A tryptophan on a loop is the most distinctive residue of the site considered here, which lies on a dopa 4,5-dioxygenase family protein from Bacteriovoracales. The binder is a nanobody. None of the designs has been made or assayed, so all structures and outcomes are computed.

Target: MNITVLDYHVHLYYDENSIEFAKDLAHRCKEKFPIEIWHFHEKFVGPHPMWSVQLSVQTADFGRVFEWITLNHKHLIVFTHPNTGDDLLDHTDHAIWLGKSLDLNIDIFKKA

Starting nanobody: QVQLQESGGGLVQAGGSLRLSCAASGRTSGIVRMGWYRQAPGKERELVATILPSGRAAYADSVRGRFTIARDNAKNTVYLQMNSLNPEDTAVYYCNAKVYDEEDEDFIDYWGQGTQVTVSS

Predicted structure:
């Protein structure tokens, strides 16, 4: 399959005890790389089974950004996927987990 | 709320071309991705092409090299130029916009009503 990756989405998962670490990690990442930090959710959104923030990473920067996150995420669970336009595959076959994997609510992608 | 209006579908002979348009209206500032998907009778809806506000595009393997997606930021409109059409391209083509809603803090998919493309042999 010759699908171009539009960008990568890196989701940092956290709870009330780790949200400050997640904020610090995201901002340190943005100081080093031209990522986009989205909203720090304190509720479950989309397919995510924990509170989370999305970092949007351009394809050209992904290797360096992902290397840095891999070495610095410590206790956070990190869910990474490409953005191809096929949301179901991006959240299943294309998923990358750091720490451990979680069950995503992928049923939201199976309707139409 | 975002409304999507497709146009440009129709009947065309194999080898021909069509250009689909999708105009987005309403609260369009939150659009993070637009694209075209298609559904043939008895099949599931499948990705055709997507595009970011930056202009970066992605294509399904089956249409790569024949279809081109483009956008006009001023008109909030995306286009799908479909060349070298074959009967297997026959489907209802749906425009999609994925929107981040800051009030609900969530992503919402909006879909058009669809436009029929029929390619005769």
């Amino acid at each position: 399959m010759n699908i171009t990756v539009l960008d990568y989405h890196v989701h940092l998962y956290y709870d009330e005890n780790s949200i400050e670490f997640a904020k610090d990690l995201a901002h340190r990442c943005k100081e080093k790389f031209p990522i986009e930090i989205w909203h720090f959710h304190e509720k479950f959104v989309g397919p995510h089974p924990m509170w989370s923030v999305q970092l949007s990473v351009q394809t050209a920067d992904f290797g360096r950004v992902f290397e840095w996150i891999t070495l610095n995420h410590k206790h956070l669970i990190v869910f990474t996927h490409p953005n191809t336009g096929d949301d179901l595959l991006d959240h299943t076959d294309h998923a990358i987990w750091l720490g451990k994997s979680l069950d995503l609510n992928i049923d939201i992608f199976k309707k139409a | 709320q975002v409304q999507l209006q497709e146009s440009g579908g129709g009947l065309v002979q194999a080898g021909g071309s069509l250009r689909l348009s999708c105009a987005a209206s309403g609260r369009t500032s939150g659009i993070v991705r637009m694209g075209w998907y298609r559904q043939a009778p008895g099949k599931e809806r499948e990705l055709v092409a997507t595009i970011l506000p930056s202009g970066r595009a992605a294509y399904a393997d089956s249409v790569r090299g024949r279809f081109t997606i483009a956008r006009d930021n001023a008109k909030n409109t995306v286009y799908l130029q479909m060349n070298s059409l074959n009967p297997e391209d026959t489907a209802v083509y749906y425009c999609n916009a994925k929107v981040y809603d800051e009030e609900d803090e969530d992503f919402i998919d909006y879909w058009g009503q669809g436009t029929q493309v029929t390619v005769s042999s």

Numbering is sequential along each chain, with no antibody scheme applied. At the start, the nanobody's CDR3 lies against target W38 and K43, while CDR2 covers the strand bearing target L6. CDR1, CDR3 and the framework also reach the target segment from N83 to D87. Each candidate makes one or two swaps in the parent, the best nanobody so far, and is compared with it.

## Candidate 1: positions 59 and 106

Y59→K replaces a CDR2 residue that grazes target N2 and I3, and D106→E a CDR3 residue that grazes target V45 and G46. Predicted binding is essentially unchanged, and the parent stays. K59 remains peripheral and E106 finds no lasting contact, although binder E105 gains a hydrogen bond and packing with target H41.

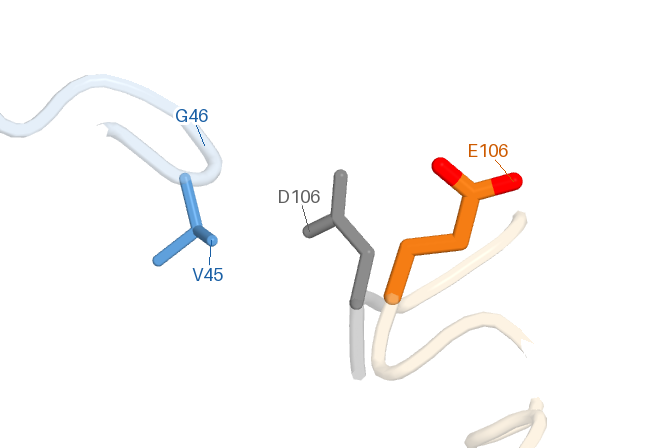
D106→E near target V45 and G46, with the old side chain in gray, the new one in orange and target residues in blue. Dashes in these pictures mark polar contacts in a single prediction; the discussion ignores those that don't recur across predictions.

## Candidate 2: positions 33 and 100

R33→F removes a CDR1 arginine that lies against target L6 and G85, hydrogen-bonds to N83 and forms a salt bridge with D87. Y100→H alters a CDR3 ring resting on target W38. Predicted binding is much weaker, and no reliable complex emerges. Phenylalanine cannot make the arginine's polar contacts, but either swap could contribute.

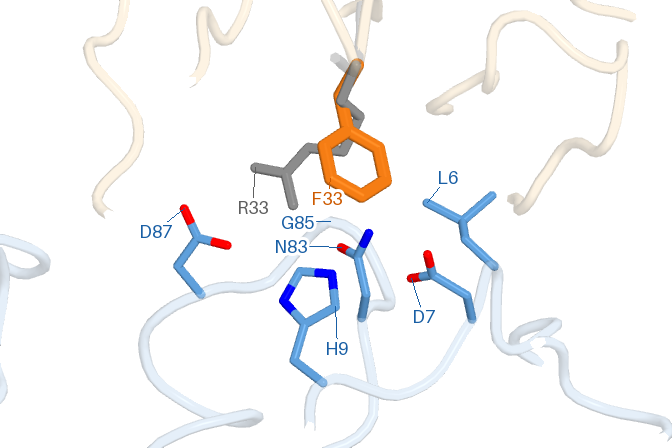
R33→F, overlaid on the parent's pose, among target L6, N83, G85 and D87.

## Candidate 3: positions 52 and 98

L52→F enlarges a CDR2 contact with target L6, and K98→R changes a CDR3 partner of target D87. The pair is predicted to be severely damaging, leaving the nanobody's placement uncertain. Charge is conserved, so bulk or geometry at either position is the likely cause.

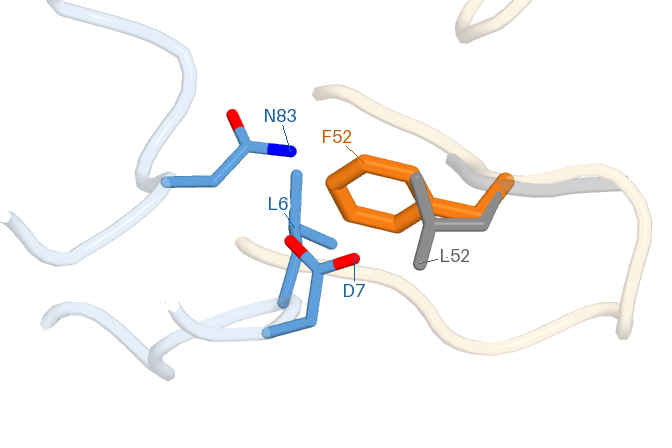
L52→F, overlaid on the parent's pose, near target L6, D7 and N83.

## Candidate 4: positions 98 and 100

K98→F replaces the lysine paired with target D87, while Y100→F removes the hydroxyl from the ring against target W38. This candidate is predicted to bind far worse and has no dependable pose. Loss of the charge pair is the more obvious explanation, though the two effects are not separated.

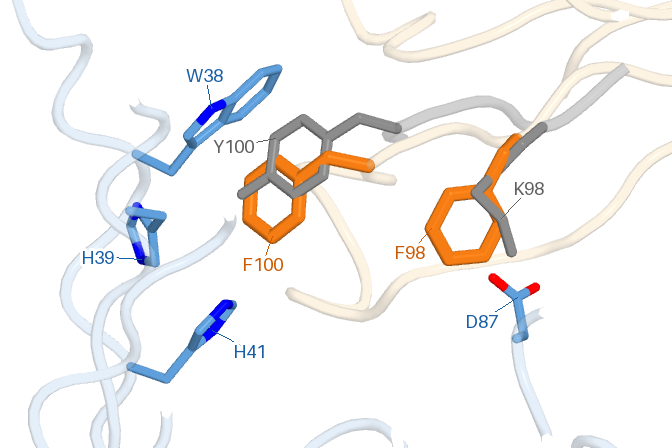
Y100→F and K98→F with target W38, H39, H41 and D87.

## Candidate 5: positions 59 and 107

Y59→K, at the fringe near target N2 and I3, returns with F107→K, which replaces a CDR3 ring lying on target W38. The modelled interaction gets stronger, and both swaps enter the parent.

K107 still lies along target W38 and adds a hydrogen bond to Q54. Lysine plausibly suits this spot because its hydrocarbon stem can cover the ring while its amine reaches a polar partner. K59 stays marginal, and binder E105 again engages target H41.

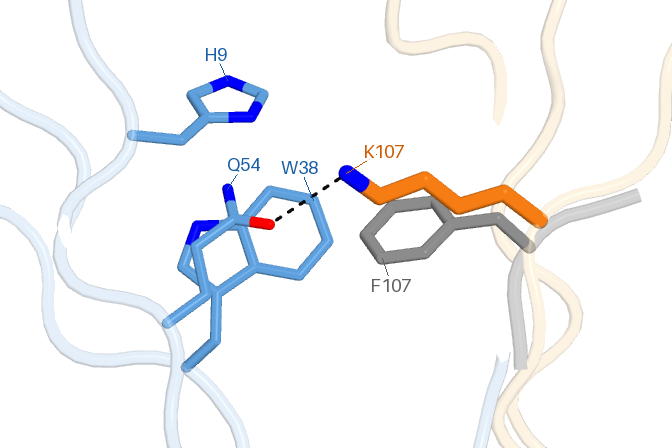
F107→K beside target H9, W38 and Q54.

## Candidate 6: positions 57 and 98

A57→P changes a CDR2 residue in faint contact with target L6, and K98→L replaces the lysine that pairs with target D87. Predicted binding is sharply reduced, with no well-defined complex. Leucine cannot form the salt bridge, and proline may also distort the loop.

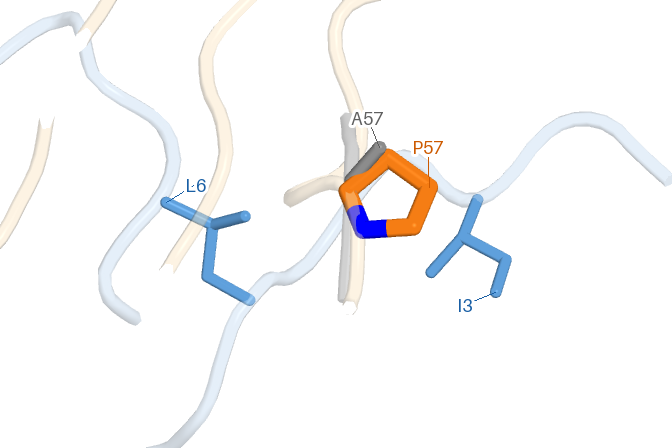
A57→P, overlaid on the parent's pose, near target I3 and L6.

## Candidate 7: positions 52 and 105

L52→W puts a large ring where leucine meets target L6. E105→S shortens a CDR3 side chain that hydrogen-bonds to target H39 and H41 and lies against both and K43. Together they are predicted to be highly damaging, and the pose becomes unreliable. Crowding at the strand and lost reach toward the histidines are both plausible.

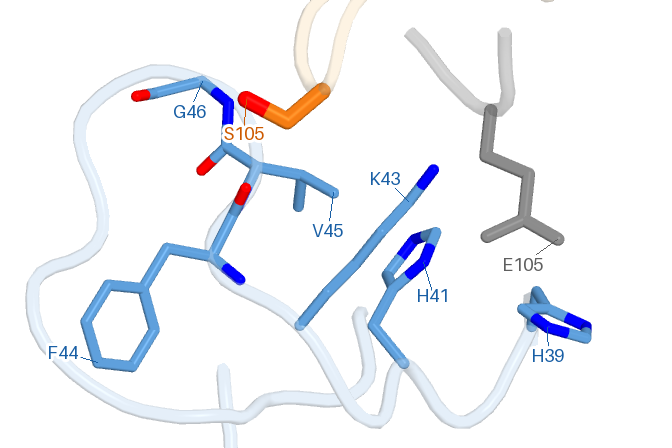
E105→S, overlaid on the parent's pose, by target H39, H41 and K43 to G46.

## Candidate 8: positions 50 and 56

T50→V changes a CDR2 residue that only brushes target L6, T84 and G85. R56→V removes an arginine that rests on target L6 and hydrogen-bonds to T59 and the backbone of V5 and L6. Predicted binding is improved, and this candidate becomes the parent.

V50 now sits against target L6 and G85, and V56 keeps the L6 contact. The arginine's hydrogen bonds disappear, as does one from binder R64 to the backbone of target N2. A closer nonpolar cover over the target leucine may outweigh these losses, but neither swap can be credited alone.

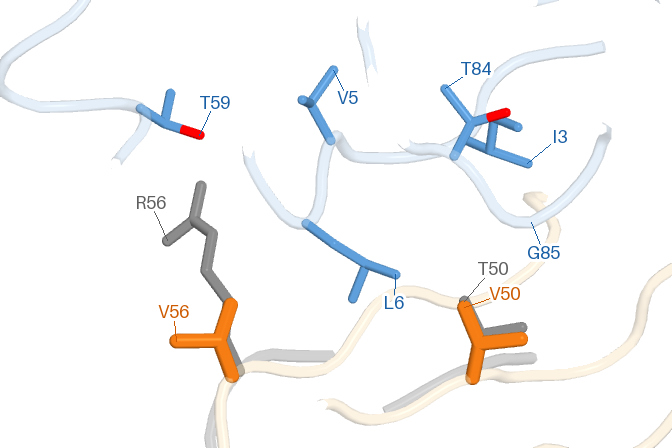
R56→V and T50→V around target V5, L6, T59 and G85.

## Candidate 9: positions 58 and 105

A58→L enlarges a CDR2 residue that sits on target T4 and L6, and E105→N alters the partner of target H39, H41 and K43. The modelled interaction gets much weaker, with no trustworthy pose. Leucine may not fit, and the shorter, neutral asparagine may serve the histidines poorly.

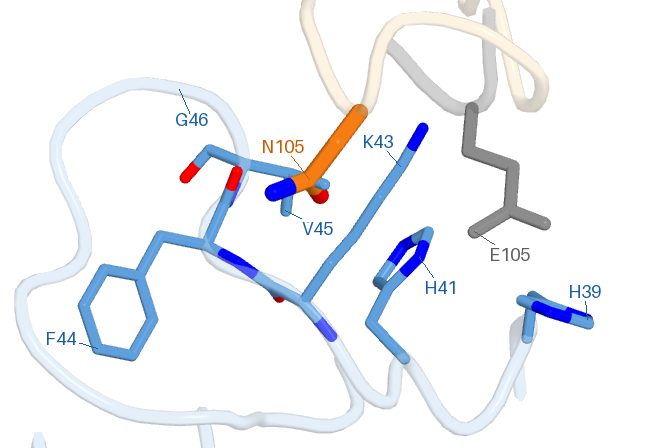
E105→N, overlaid on the parent's pose, by target H39, H41 and K43 to G46.

## Candidate 10: position 53

P53→S changes a CDR2 proline with no persistent target contact. The candidate is predicted to bind worse. Serine makes no steady contact either, so the contacts offer no explanation; proline may help hold the loop's shape.

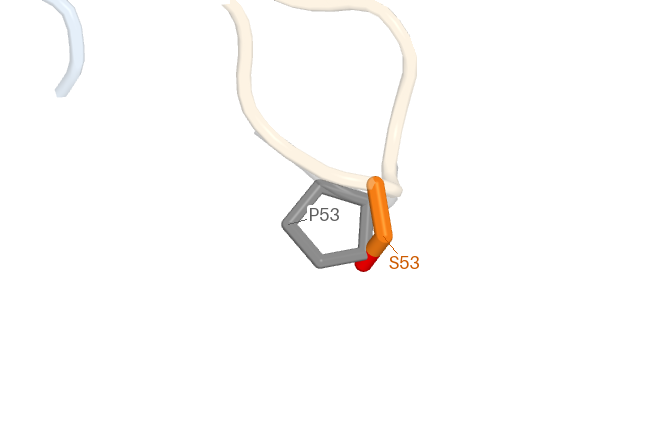
P53→S, with no target residue close enough to draw.

## Candidate 11: position 107

K107→F restores the original residue in place of the lysine that touches target W38 and Q54. Predicted binding is weaker. The ring still meets W38, but the Q54 hydrogen bond is gone, and binder E105 loses its hydrogen bond to target H41 and its packing with K43. This single reversal supports a real contribution from K107 in candidate 5.

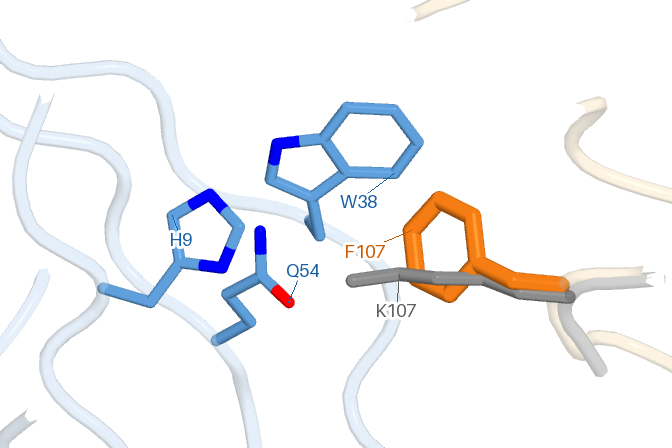
K107→F beside target H9, W38 and Q54.

## Candidate 12: position 98

K98→N changes only the lysine that pairs with target D87. Predicted binding is greatly reduced. N98 has no stable contact, and packing is lost between binder R33 and target L6, binder L47 and target G85, and binder E105 and target H39. The salt bridge therefore appears to help seat the wider interface, consistent with the earlier losses involving K98.

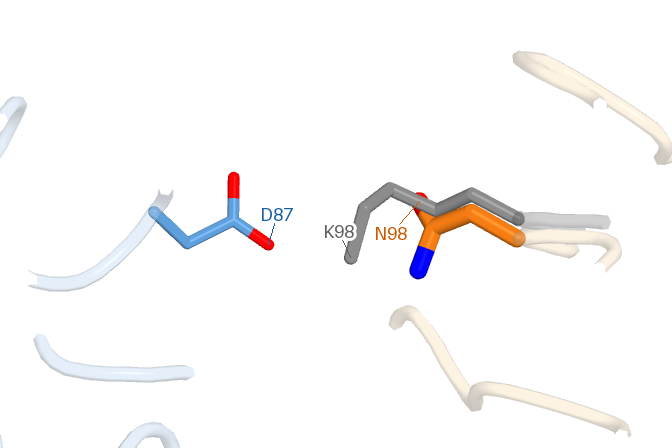
K98→N opposite target D87.

## Candidate 13: positions 58 and 107

A58→W replaces the small residue against target T4 and L6, and K107→Y the lysine at target W38 and Q54. The combination is predicted to be very damaging and yields no convincing pose. As with leucine, a large residue at 58 may lack room, though losing K107 is already unfavorable in candidate 11.

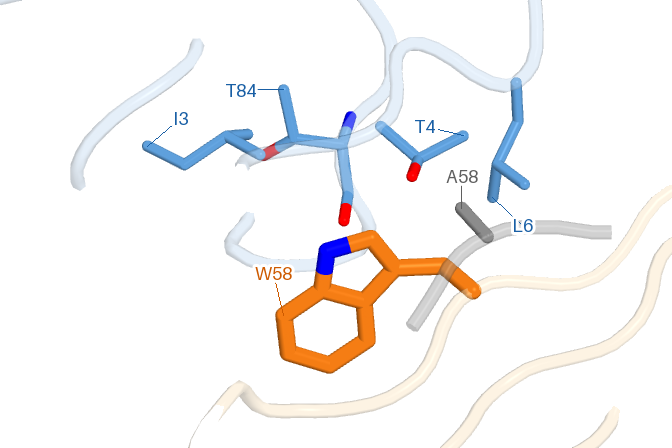
A58→W near target I3, T4, L6 and T84.

## Candidate 14: position 33

R33→K keeps the charge of the residue that contacts target L6, N83 and D87. The nanobody is predicted to bind far worse. K33 hydrogen-bonds to target N83 and the backbone of T84, but loses the D87 salt bridge and the L6 packing. Arginine's longer reach and broad guanidinium group seem necessary to make these contacts together.

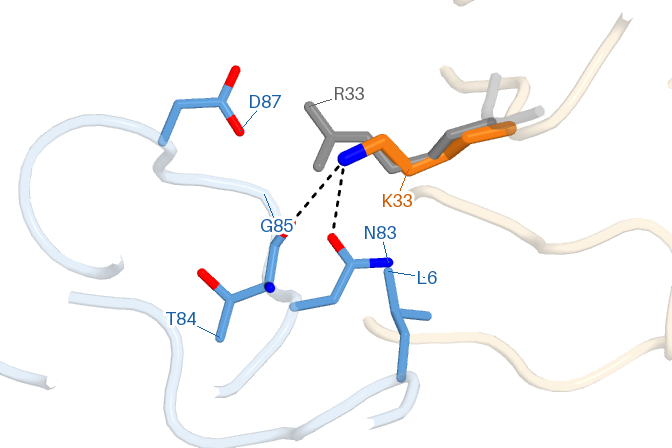
R33→K among target L6, N83, T84, G85 and D87.

## Candidate 15: position 106

D106→E, now made alone, lengthens a side chain that just reaches target G46. The swap is predicted to be advantageous and is carried forward.

E106 lies against target V45 and hydrogen-bonds to the G46 backbone, while binder E105 lets go of target H39. The extra methylene probably supplies the reach. Glutamate makes no such contacts in candidate 1, so its benefit seems to depend on the swaps acquired since.

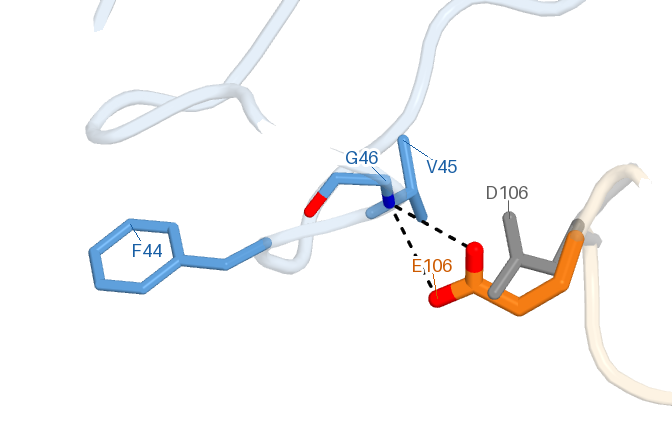
D106→E beside target F44, V45 and G46.

## Candidate 16: position 50

V50→I adds one carbon to the residue resting on target L6 and G85. Predicted binding is much weaker. I50 keeps L6 but loses G85, while binder R33 loses its packing with target L6 and binder L47 its packing with target G85. The space appears to fit valine closely, so isoleucine may wedge the surfaces apart.

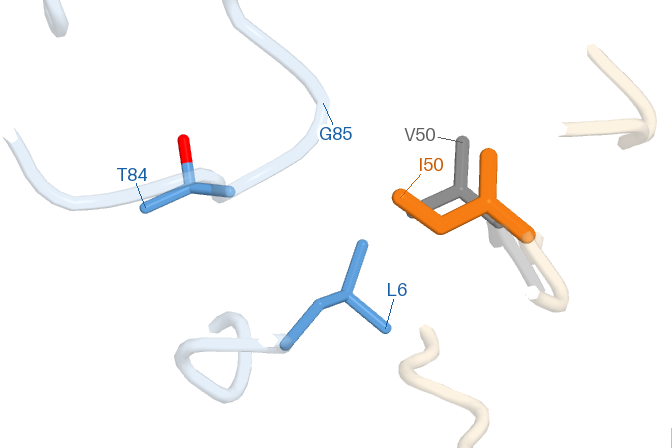
V50→I near target L6, T84 and G85.

## Candidate 17: positions 33 and 52

R33→S truncates the arginine spanning target L6, N83 and D87, and L52→I reshapes another contact with L6. Predicted binding is steeply reduced, and no pose is reliable. Given candidate 14, losing the arginine could be enough, which leaves the effect of isoleucine unknown.

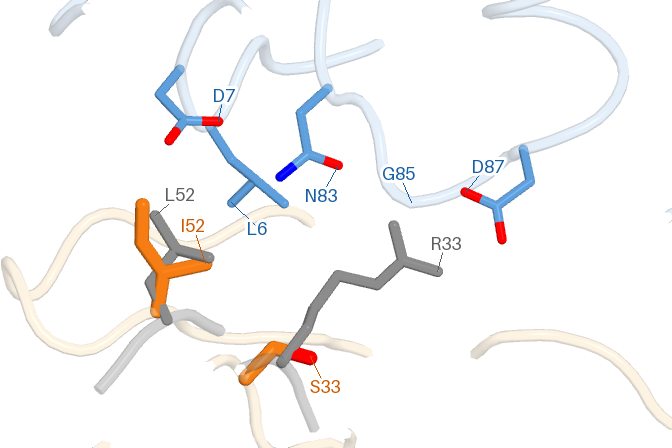
L52→I and R33→S near target L6, N83, G85 and D87.

## Candidate 18: positions 33 and 52

R33→E reverses the charge that pairs with target D87, and L52→F enlarges the leucine on target L6. The modelled interaction gets far weaker, without a settled pose. Glutamate probably repels the aspartate, and the ring may add crowding.

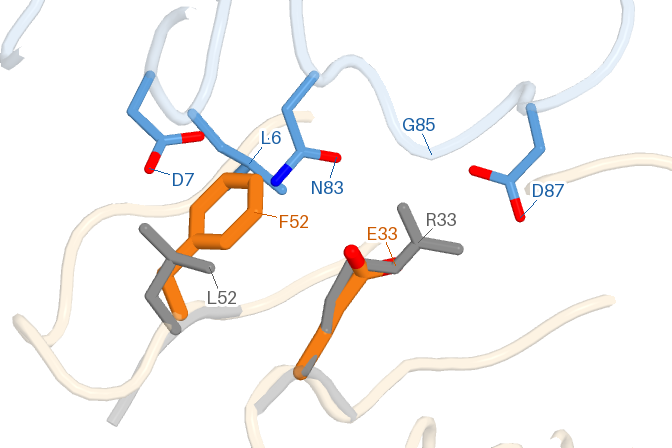
R33→E and L52→F, overlaid on the parent's pose, near target L6, N83, G85 and D87.

## What the predictions favor

The best design is candidate 15, which carries T50→V, R56→V, Y59→K, D106→E and F107→K. It is predicted to bind far better than the starting nanobody, and its interface is modelled with confidence.

Final nanobody: QVQLQESGGGLVQAGGSLRLSCAASGRTSGIVRMGWYRQAPGKERELVAVILPSGVAAKADSVRGRFTIARDNAKNTVYLQMNSLNPEDTAVYYCNAKVYDEEDEEKIDYWGQGTQVTVSS

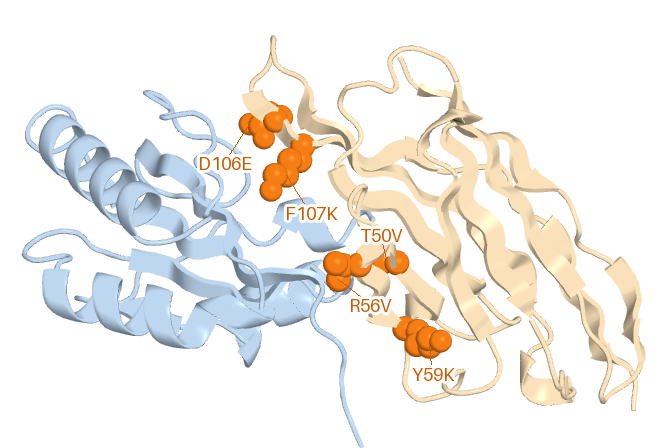
The final complex, with the target in pale blue, the binder in pale orange and side chains that differ from the start as orange spheres.

At target D87, the predictions favor two specific positive partners, binder R33 and K98. Single swaps at either cause large losses in predicted binding, even when lysine replaces the arginine.

Around target L6 and G85, they favor compact nonpolar side chains: binder V50, L52, V56 and A58, with framework L47 alongside and Y37 hydrogen-bonded to the target backbone. Added bulk is best avoided. That evidence is direct at position 50, whereas positions 52 and 58 change only in paired swaps.

Target W38 is covered by binder V32, Y100 and K107, and lysine is preferred to phenylalanine at 107, probably because it also reaches target Q54. Along the adjoining target loop, the predictions favor long acidic side chains, with binder E106 at V45 and G46 and, on less direct evidence, E105 at H41 and K43. Binder P53 is also worth keeping, although it makes no steady contact.